Scientist: How does a binder grip a surface where greasy side chains lie among carboxylates, which are costly to strip of water? That is the problem at this largely helical site on YhcO, an uncharacterized protein from Escherichia coli O157:H7.

The target sequence is: MNIYTFDFDEIESQEDFYRDFSQTFGLAKDKVRDLDSLWDVLMNDVLPLPLEIEFVHLGEKTRRRFGALILLFDEAEEELEGHLRFNVRH

The starting nanobody is: EVQVVESGGGLVQPGGSLRLSCAASGFPPGVGMGLMGWYRQAPGNQHERVAIISISGTAAYPDSVKGRFTISRDNAKNTGYLQMNSLKSEDTAVYYCATVSSSPTSDSPIYWGQGTQVTVSS

Co-folded model of the target and the binder:
């Protein structure tokens, strides 16, 4: 299972995340641009499952700022029954 | 500001049906509900996801409700729905609607409603 790490010391906005996510998975520029399109990508067999998404350097303020993004990955992990794993690290 | 209000809860017999509604308002012009979902909480338990649906209609359900519950939305009305069929006593909970803004700003919070009680009892 490949692990893809996103560093929230360098990611300052959800737009930064969408750019980095798209570059990581070789997605077209506007394929992932909001939570809705991200959810659609996660659910529609676009990514090379199984894989793990790892968020690192998430402090308490940053966790609150990215709460919707974190929830979305938690929901996707549950729906995909562990074929997508999601971990948040200090 | 943005408000989310659930309705349609009540008392129903096992095997019965209920339809919940989630009305969102207070978004800026040209903005509405983005990704939305239904969650439930029974006393002493954590929140459980019941359904989620994107603006384009991509929906997902946990096994506990799959085949019995259907999420839908009317984007023009900023309203979401949860059709609940074949209800069981274990479906008894407070049901919450949650949504995010359709605007792609990074600081948009998750908007939660106050909850609506669903009780499945003989």
């Amino acid at each position: 299972m490949n692990i893809y790490t996103f560093d929230f010391d360098e990611i300052e906005s959800q737009e930064d995340f969408y750019r980095d996510f798209s570059q990581t998975f070789g997605l077209a520029k506007d394929k992932v641009r909001d939570l809705d399109s991200l959810w659609d990508v996660l659910m529609n067999d676009v990514l090379p499952l199984p894989l793990e998404i790892e968020f690192v350097h998430l402090g308490e303020k940053t966790r609150r700022r990215f709460g919707a993004l974190i929830l979305l990955f938690d929901e996707a992990e549950e729906e995909l029954e562990g074929h997508l794993r999601f971990n948040v690290r200090h | 500001e943005v408000q989310v209000v659930e309705s349609g809860g009540g008392l129903v017999q096992p095997g019965g049906s209920l339809r919940l509604s989630c009305a969102a308002s207070g978004f800026p012009p040209g903005v509405g509900m983005g990704l939305m979902g239904w969650y439930r909480q029974a006393p002493g338990n954590q929140h459980e996801r019941v359904a989620i649906i994107s603006i384009s209609g991509t929906a997902a359900y946990p096994d506990s409700v799959k085949g019995r519950f259907t999420i839908s939305r009317d984007n023009a009305k900023n309203t979401g729905y949860l059709q609940m069929n074949s209800l069981k006593s274990e479906d008894t909970a407070v049901y919450y609607c949650a949504t995010v803004s359709s605007s792609p700003t990074s600081d948009s919070p998750i908007y939660w409603g106050q909850g609506t009680q669903v009780t499945v009892s003989s």

Colleague: All structures and outcomes here are computed predictions, with no confirmation by experiment. Numbering runs sequentially along each chain, not by an antibody scheme. Initially, binder L35 in CDR1 lies against target W39 and L72, while CDR2 meets target D36, W39 and D40. The framework's R49 pairs with target E75, E78 and E79, and CDR3 reaches target R65, A68 and L71.

Scientist: What happens with S54→L and I55→N in CDR2, plus I110→Y in CDR3?

Colleague: That design is predicted to bind worse than the start. Leucine reaches target W39 but cannot keep the serine's hydrogen bond to target D40, and position 55 loses its backbone hydrogen bond to target D36. The tyrosine bonds to the backbone of target G67 and L71, and the pose shifts. The lost bonds may outweigh the new ones, though no single substitution can be blamed.

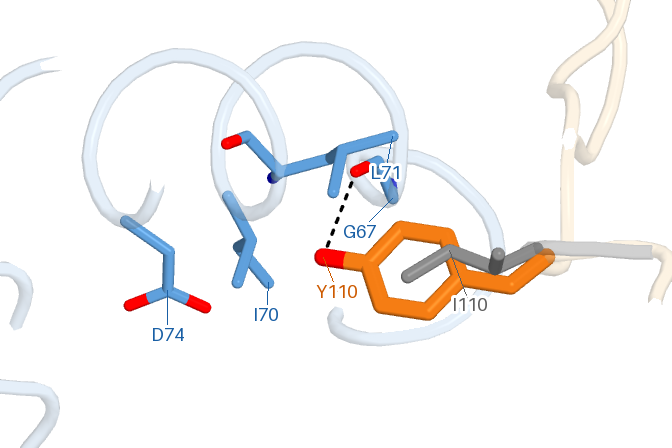
I110→Y near target G67 and L71, with the old binder laid onto the new pose, the old side chain gray, the new one orange and target residues blue. Dashes in these pictures mark polar contacts in a single prediction; the text follows the consensus of the predictions, so the two can differ.

Scientist: And D107→F in CDR3?

Colleague: Predicted affinity is about unchanged, so the start remains the running best. The salt bridge to target R65 gives way to phenylalanine resting against that arginine. An aromatic ring can suit arginine, so this may be an even trade.

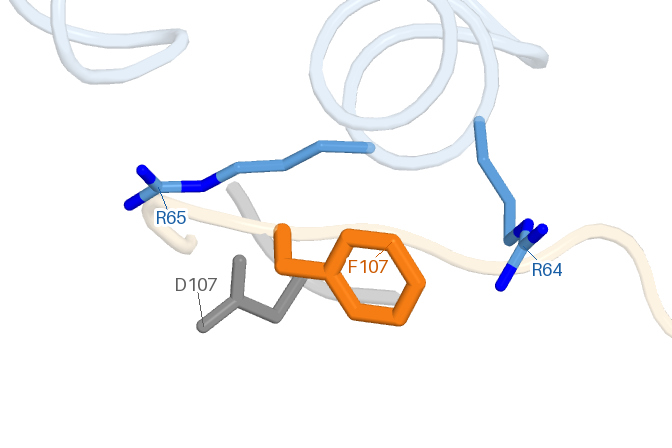
D107→F beside target R64 and R65.

Scientist: What about S56→H and A60→I in CDR2, with T105→H in CDR3?

Colleague: The calculation disfavors them. Binder S56 hydrogen bonds to target D40, which histidine only grazes. Isoleucine adds contact with target M43, and position 105 stays peripheral, but binder T58 loses its backbone bond to target W39. The larger side chains may disturb CDR2's close fit.

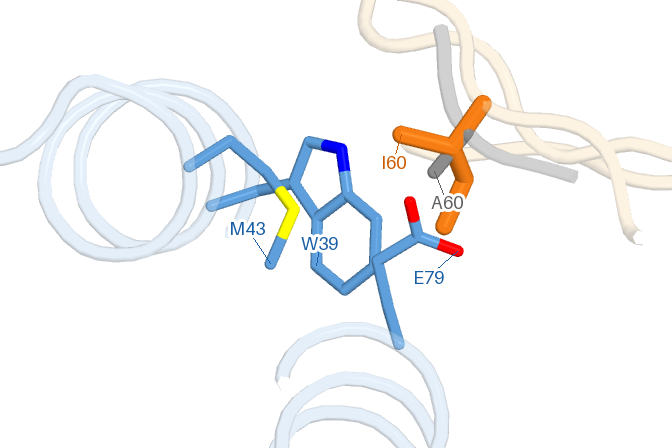
A60→I among target W39, M43 and E79.

Scientist: How does S106→H in CDR3 fare?

Colleague: It is predicted to be harmless, but brings no gain and is not kept. Histidine retains contact with target S13 and adds a hydrogen bond to target E15. Losses elsewhere, including binder R49's salt bridge to target E78, may cancel that.

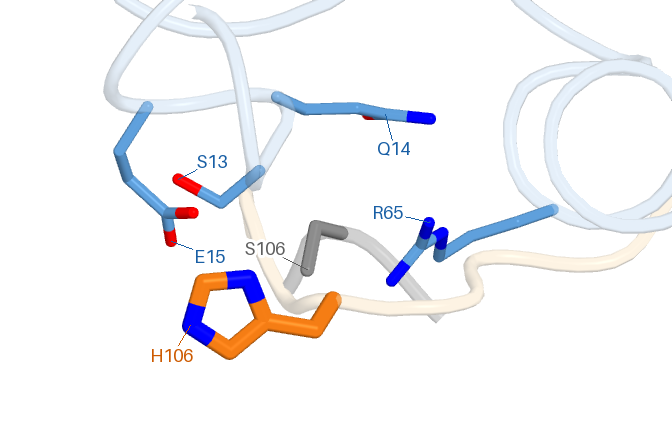
S106→H with target S13, Q14 and E15.

Scientist: Suppose CDR2 takes S56→Y while CDR3 takes T105→R and I110→S?

Colleague: Predicted affinity decreases. The nanobody cannot be placed reliably, so its new contacts are unknown. The substitutions remove the serine that bonds to target D40 and the isoleucine that covers target A68 and L71, and either could matter.

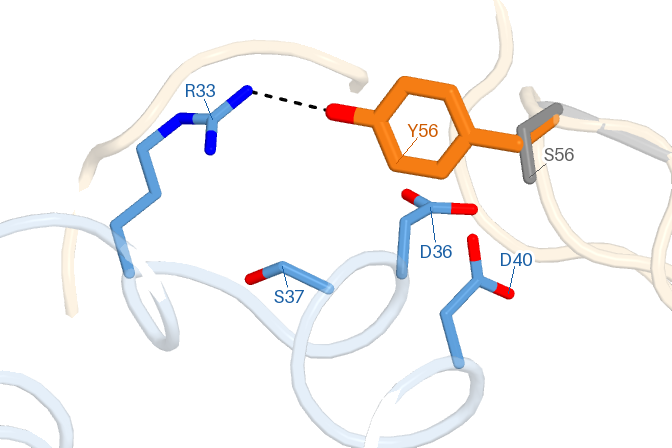
S56→Y with target R33, D36 and D40.

Scientist: What of G34→Y, Y61→K and P104→Y, one in each CDR?

Colleague: Together they are computed to be strongly unfavorable, with no trustworthy pose. In the running best, binder G34 and P104 only brush the target, and binder Y61's backbone bonds to target E79. Replacing glycine and proline might reshape the loops, but that is conjecture.

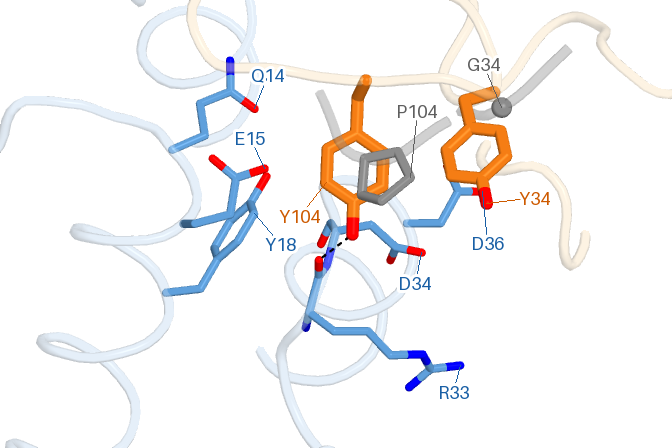
P104→Y and G34→Y with target E15, R33, D34 and D36.

Scientist: And G34→H alone in CDR1?

Colleague: It is predicted to be harmful. Histidine hydrogen bonds to target D36, which glycine hardly reaches, and CDR3 gains contacts too. However, binder Y39 loses its hold on target E75, and binder R49 its salt bridge to target E79. The local gain seems to come at the framework's expense.

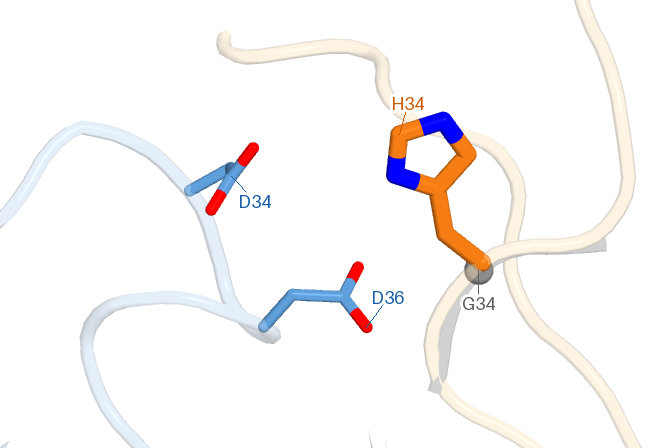
G34→H beside target D34 and D36.

Scientist: What if G34→N comes with I52→H and I55→K in CDR2?

Colleague: This design is disfavored by the calculation. Asparagine hydrogen bonds to target D34 and D36, histidine keeps contact with target W39 while bonding to target E75, and lysine preserves position 55's contacts. Yet binder L35 loses its backbone bond to target D36, and binder R49 its salt bridge to E75. The new polar groups may compete with existing partners.

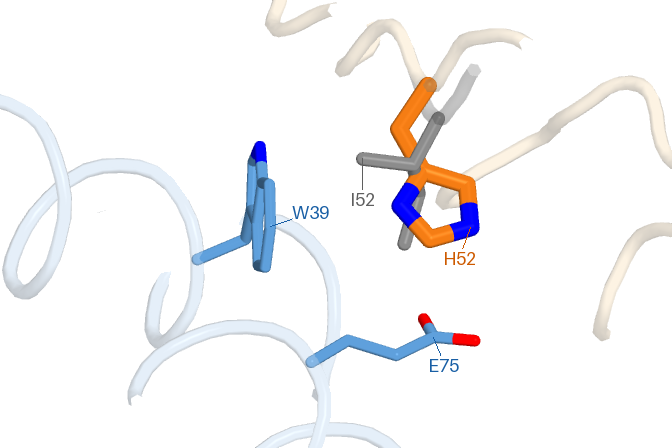
I52→H with target W39 and E75.

Scientist: How about G32→Y in CDR1, with P109→Y and I110→V in CDR3?

Colleague: Predicted affinity increases, and all three enter the running best. Position 32 still has no stable contact, binder Y109 now skims target R65 and A68, and valine covers target A68 and L71 as isoleucine does. Nearby, binder S108 gains a backbone hydrogen bond to target Q14 and contact with target L35. CDR3 may settle differently without its proline, but the credit belongs to the group.

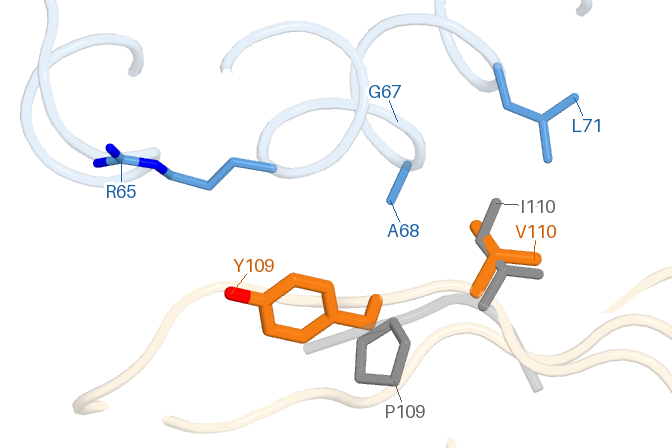
I110→V and P109→Y near target R65, A68 and L71.

Scientist: From there, what do I55→L and A59→T in CDR2 do alongside V110→I?

Colleague: They are computed to be slightly unfavorable and are dropped. Leucine keeps the backbone bond to target D36, position 59 has no steady contact either way, and isoleucine meets the same target residues as valine. Binder S54 no longer rests against D36, but the contacts offer no clear explanation.

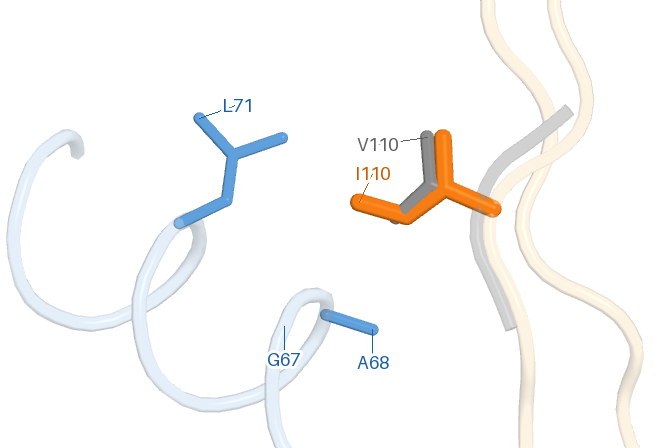
V110→I near target G67, A68 and L71.

Scientist: What does S102→T do in CDR3?

Colleague: The calculation favors it, and it joins the running best. Serine scarcely reaches target D34 and D36, whereas threonine sits against D34 and hydrogen bonds to D36. Its extra methyl group plausibly fills space while helping to orient the hydroxyl toward the carboxylate.

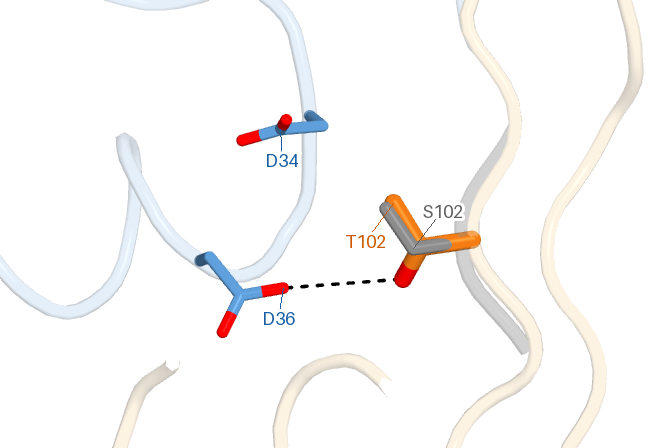
S102→T beside target D34 and D36.

Scientist: And V110→I by itself?

Colleague: The design is predicted to bind about equally well, so valine stays. Both side chains cover target A68 and L71, although with isoleucine binder D107 loses its salt bridge to target R65. This suggests that valine alone does not account for the gain when it arrives with the two tyrosines.

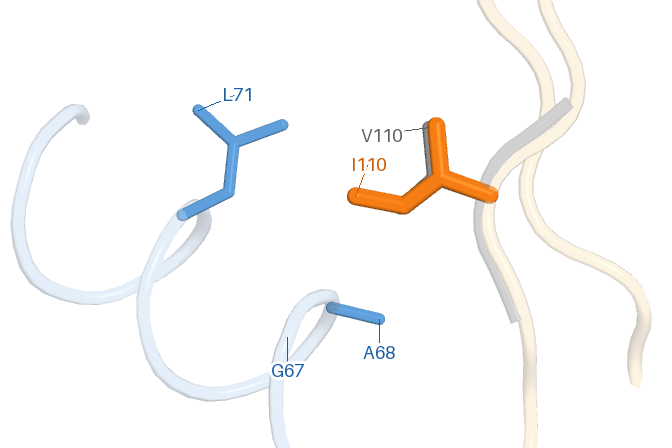
V110→I with target A68 and L71.

Scientist: What follows from T58→H in CDR2?

Colleague: Predicted affinity decreases sharply. Threonine nestles against target W39 and M43, bonding to W39 through its backbone and to target D40 through its hydroxyl. Histidine bonds to target D40 and N44 but gives up W39 and M43, and binder A60 also loses W39. Polar bonds apparently cannot replace that snug fit around the tryptophan.

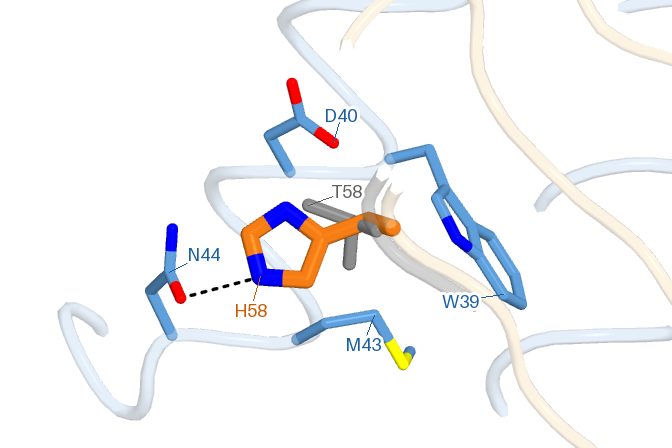
T58→H among target W39, D40, M43 and N44.

Scientist: How about L35→E in CDR1, with I55→T and S56→M in CDR2?

Colleague: That design is predicted to bind far worse, and its placement is uncertain. Glutamate replaces a leucine lying on target W39 and L72, which would put negative charge on a greasy patch surrounded by acids. Methionine also lacks the hydroxyl that bonds to target D40. Both are plausible causes, but neither is isolated.

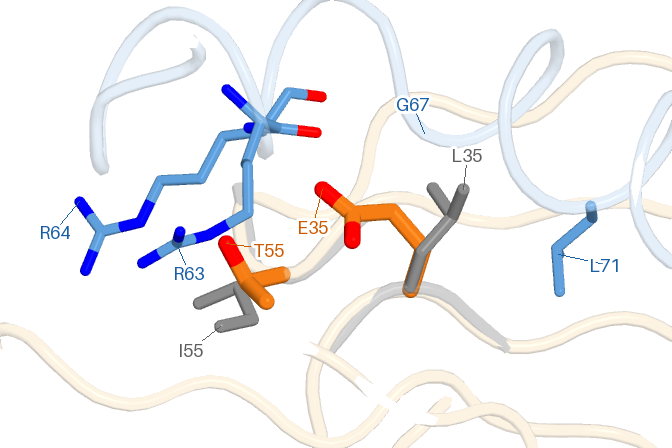
L35→E and I55→T with target R63, R64, G67 and L71, the old binder laid onto the new pose.

Scientist: And I55→R in CDR2?

Colleague: It is predicted to be helpful and is carried forward. Like isoleucine, arginine lies against target D36 and bonds to it through the backbone, so the contacts do not explain the gain. General attraction to the acidic surface is possible, although no new salt bridge appears. Lysine here belongs to a disfavored design, but its companion substitutions could mask a benefit.

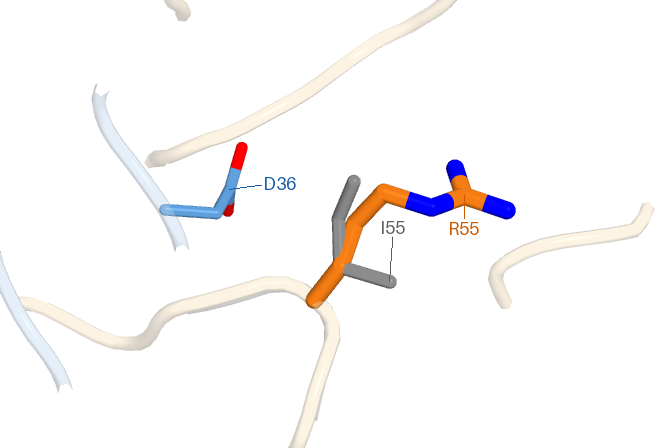
I55→R beside target D36.

Scientist: Which design is best overall?

Colleague: The one carrying G32→Y, I55→R, S102→T, P109→Y and I110→V. It is predicted to bind far better than the start, with a confidently modelled interface.

Its sequence is: EVQVVESGGGLVQPGGSLRLSCAASGFPPGVYMGLMGWYRQAPGNQHERVAIISRSGTAAYPDSVKGRFTISRDNAKNTGYLQMNSLKSEDTAVYYCATVSTSPTSDSYVYWGQGTQVTVSS

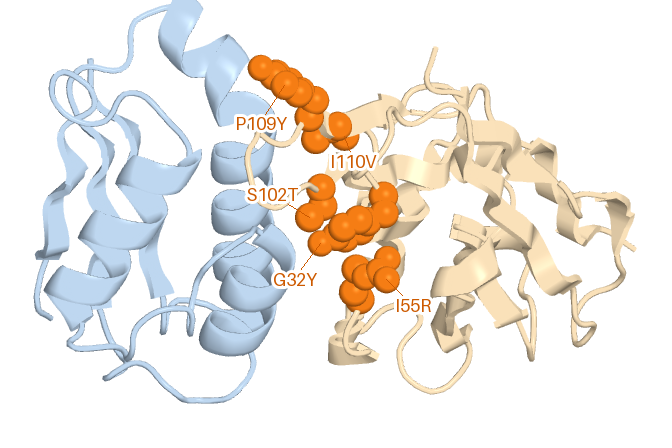
The whole final complex, with the target pale blue, the binder pale orange and side chains that differ from the start as orange spheres.

Scientist: So what does this target want from a binder?

Colleague: The predictions favor close nonpolar cover of target W39 by binder L35, I52, T58 and A60, with small hydroxyl side chains at binder 54, 56 and 58 bonding to target D40. The framework's Y39 and R49 supply a hydrogen bond and positive charge to the acidic stretch around target E75. Elsewhere on the binder, the predictions favor arginine at 55 and threonine at 102, whose contact with target D34 persists in the final model although its hydrogen bond does not. Valine or isoleucine suits 110, while the tyrosines at 32 and 109 are supported only as part of a group.

They disfavor histidine at binder 34 or 58, and combinations that put an acid at 35 or bulk at 54 or 56. Above all, they argue against adding a hydrogen bond at the cost of established contacts with target W39, D40 or E75.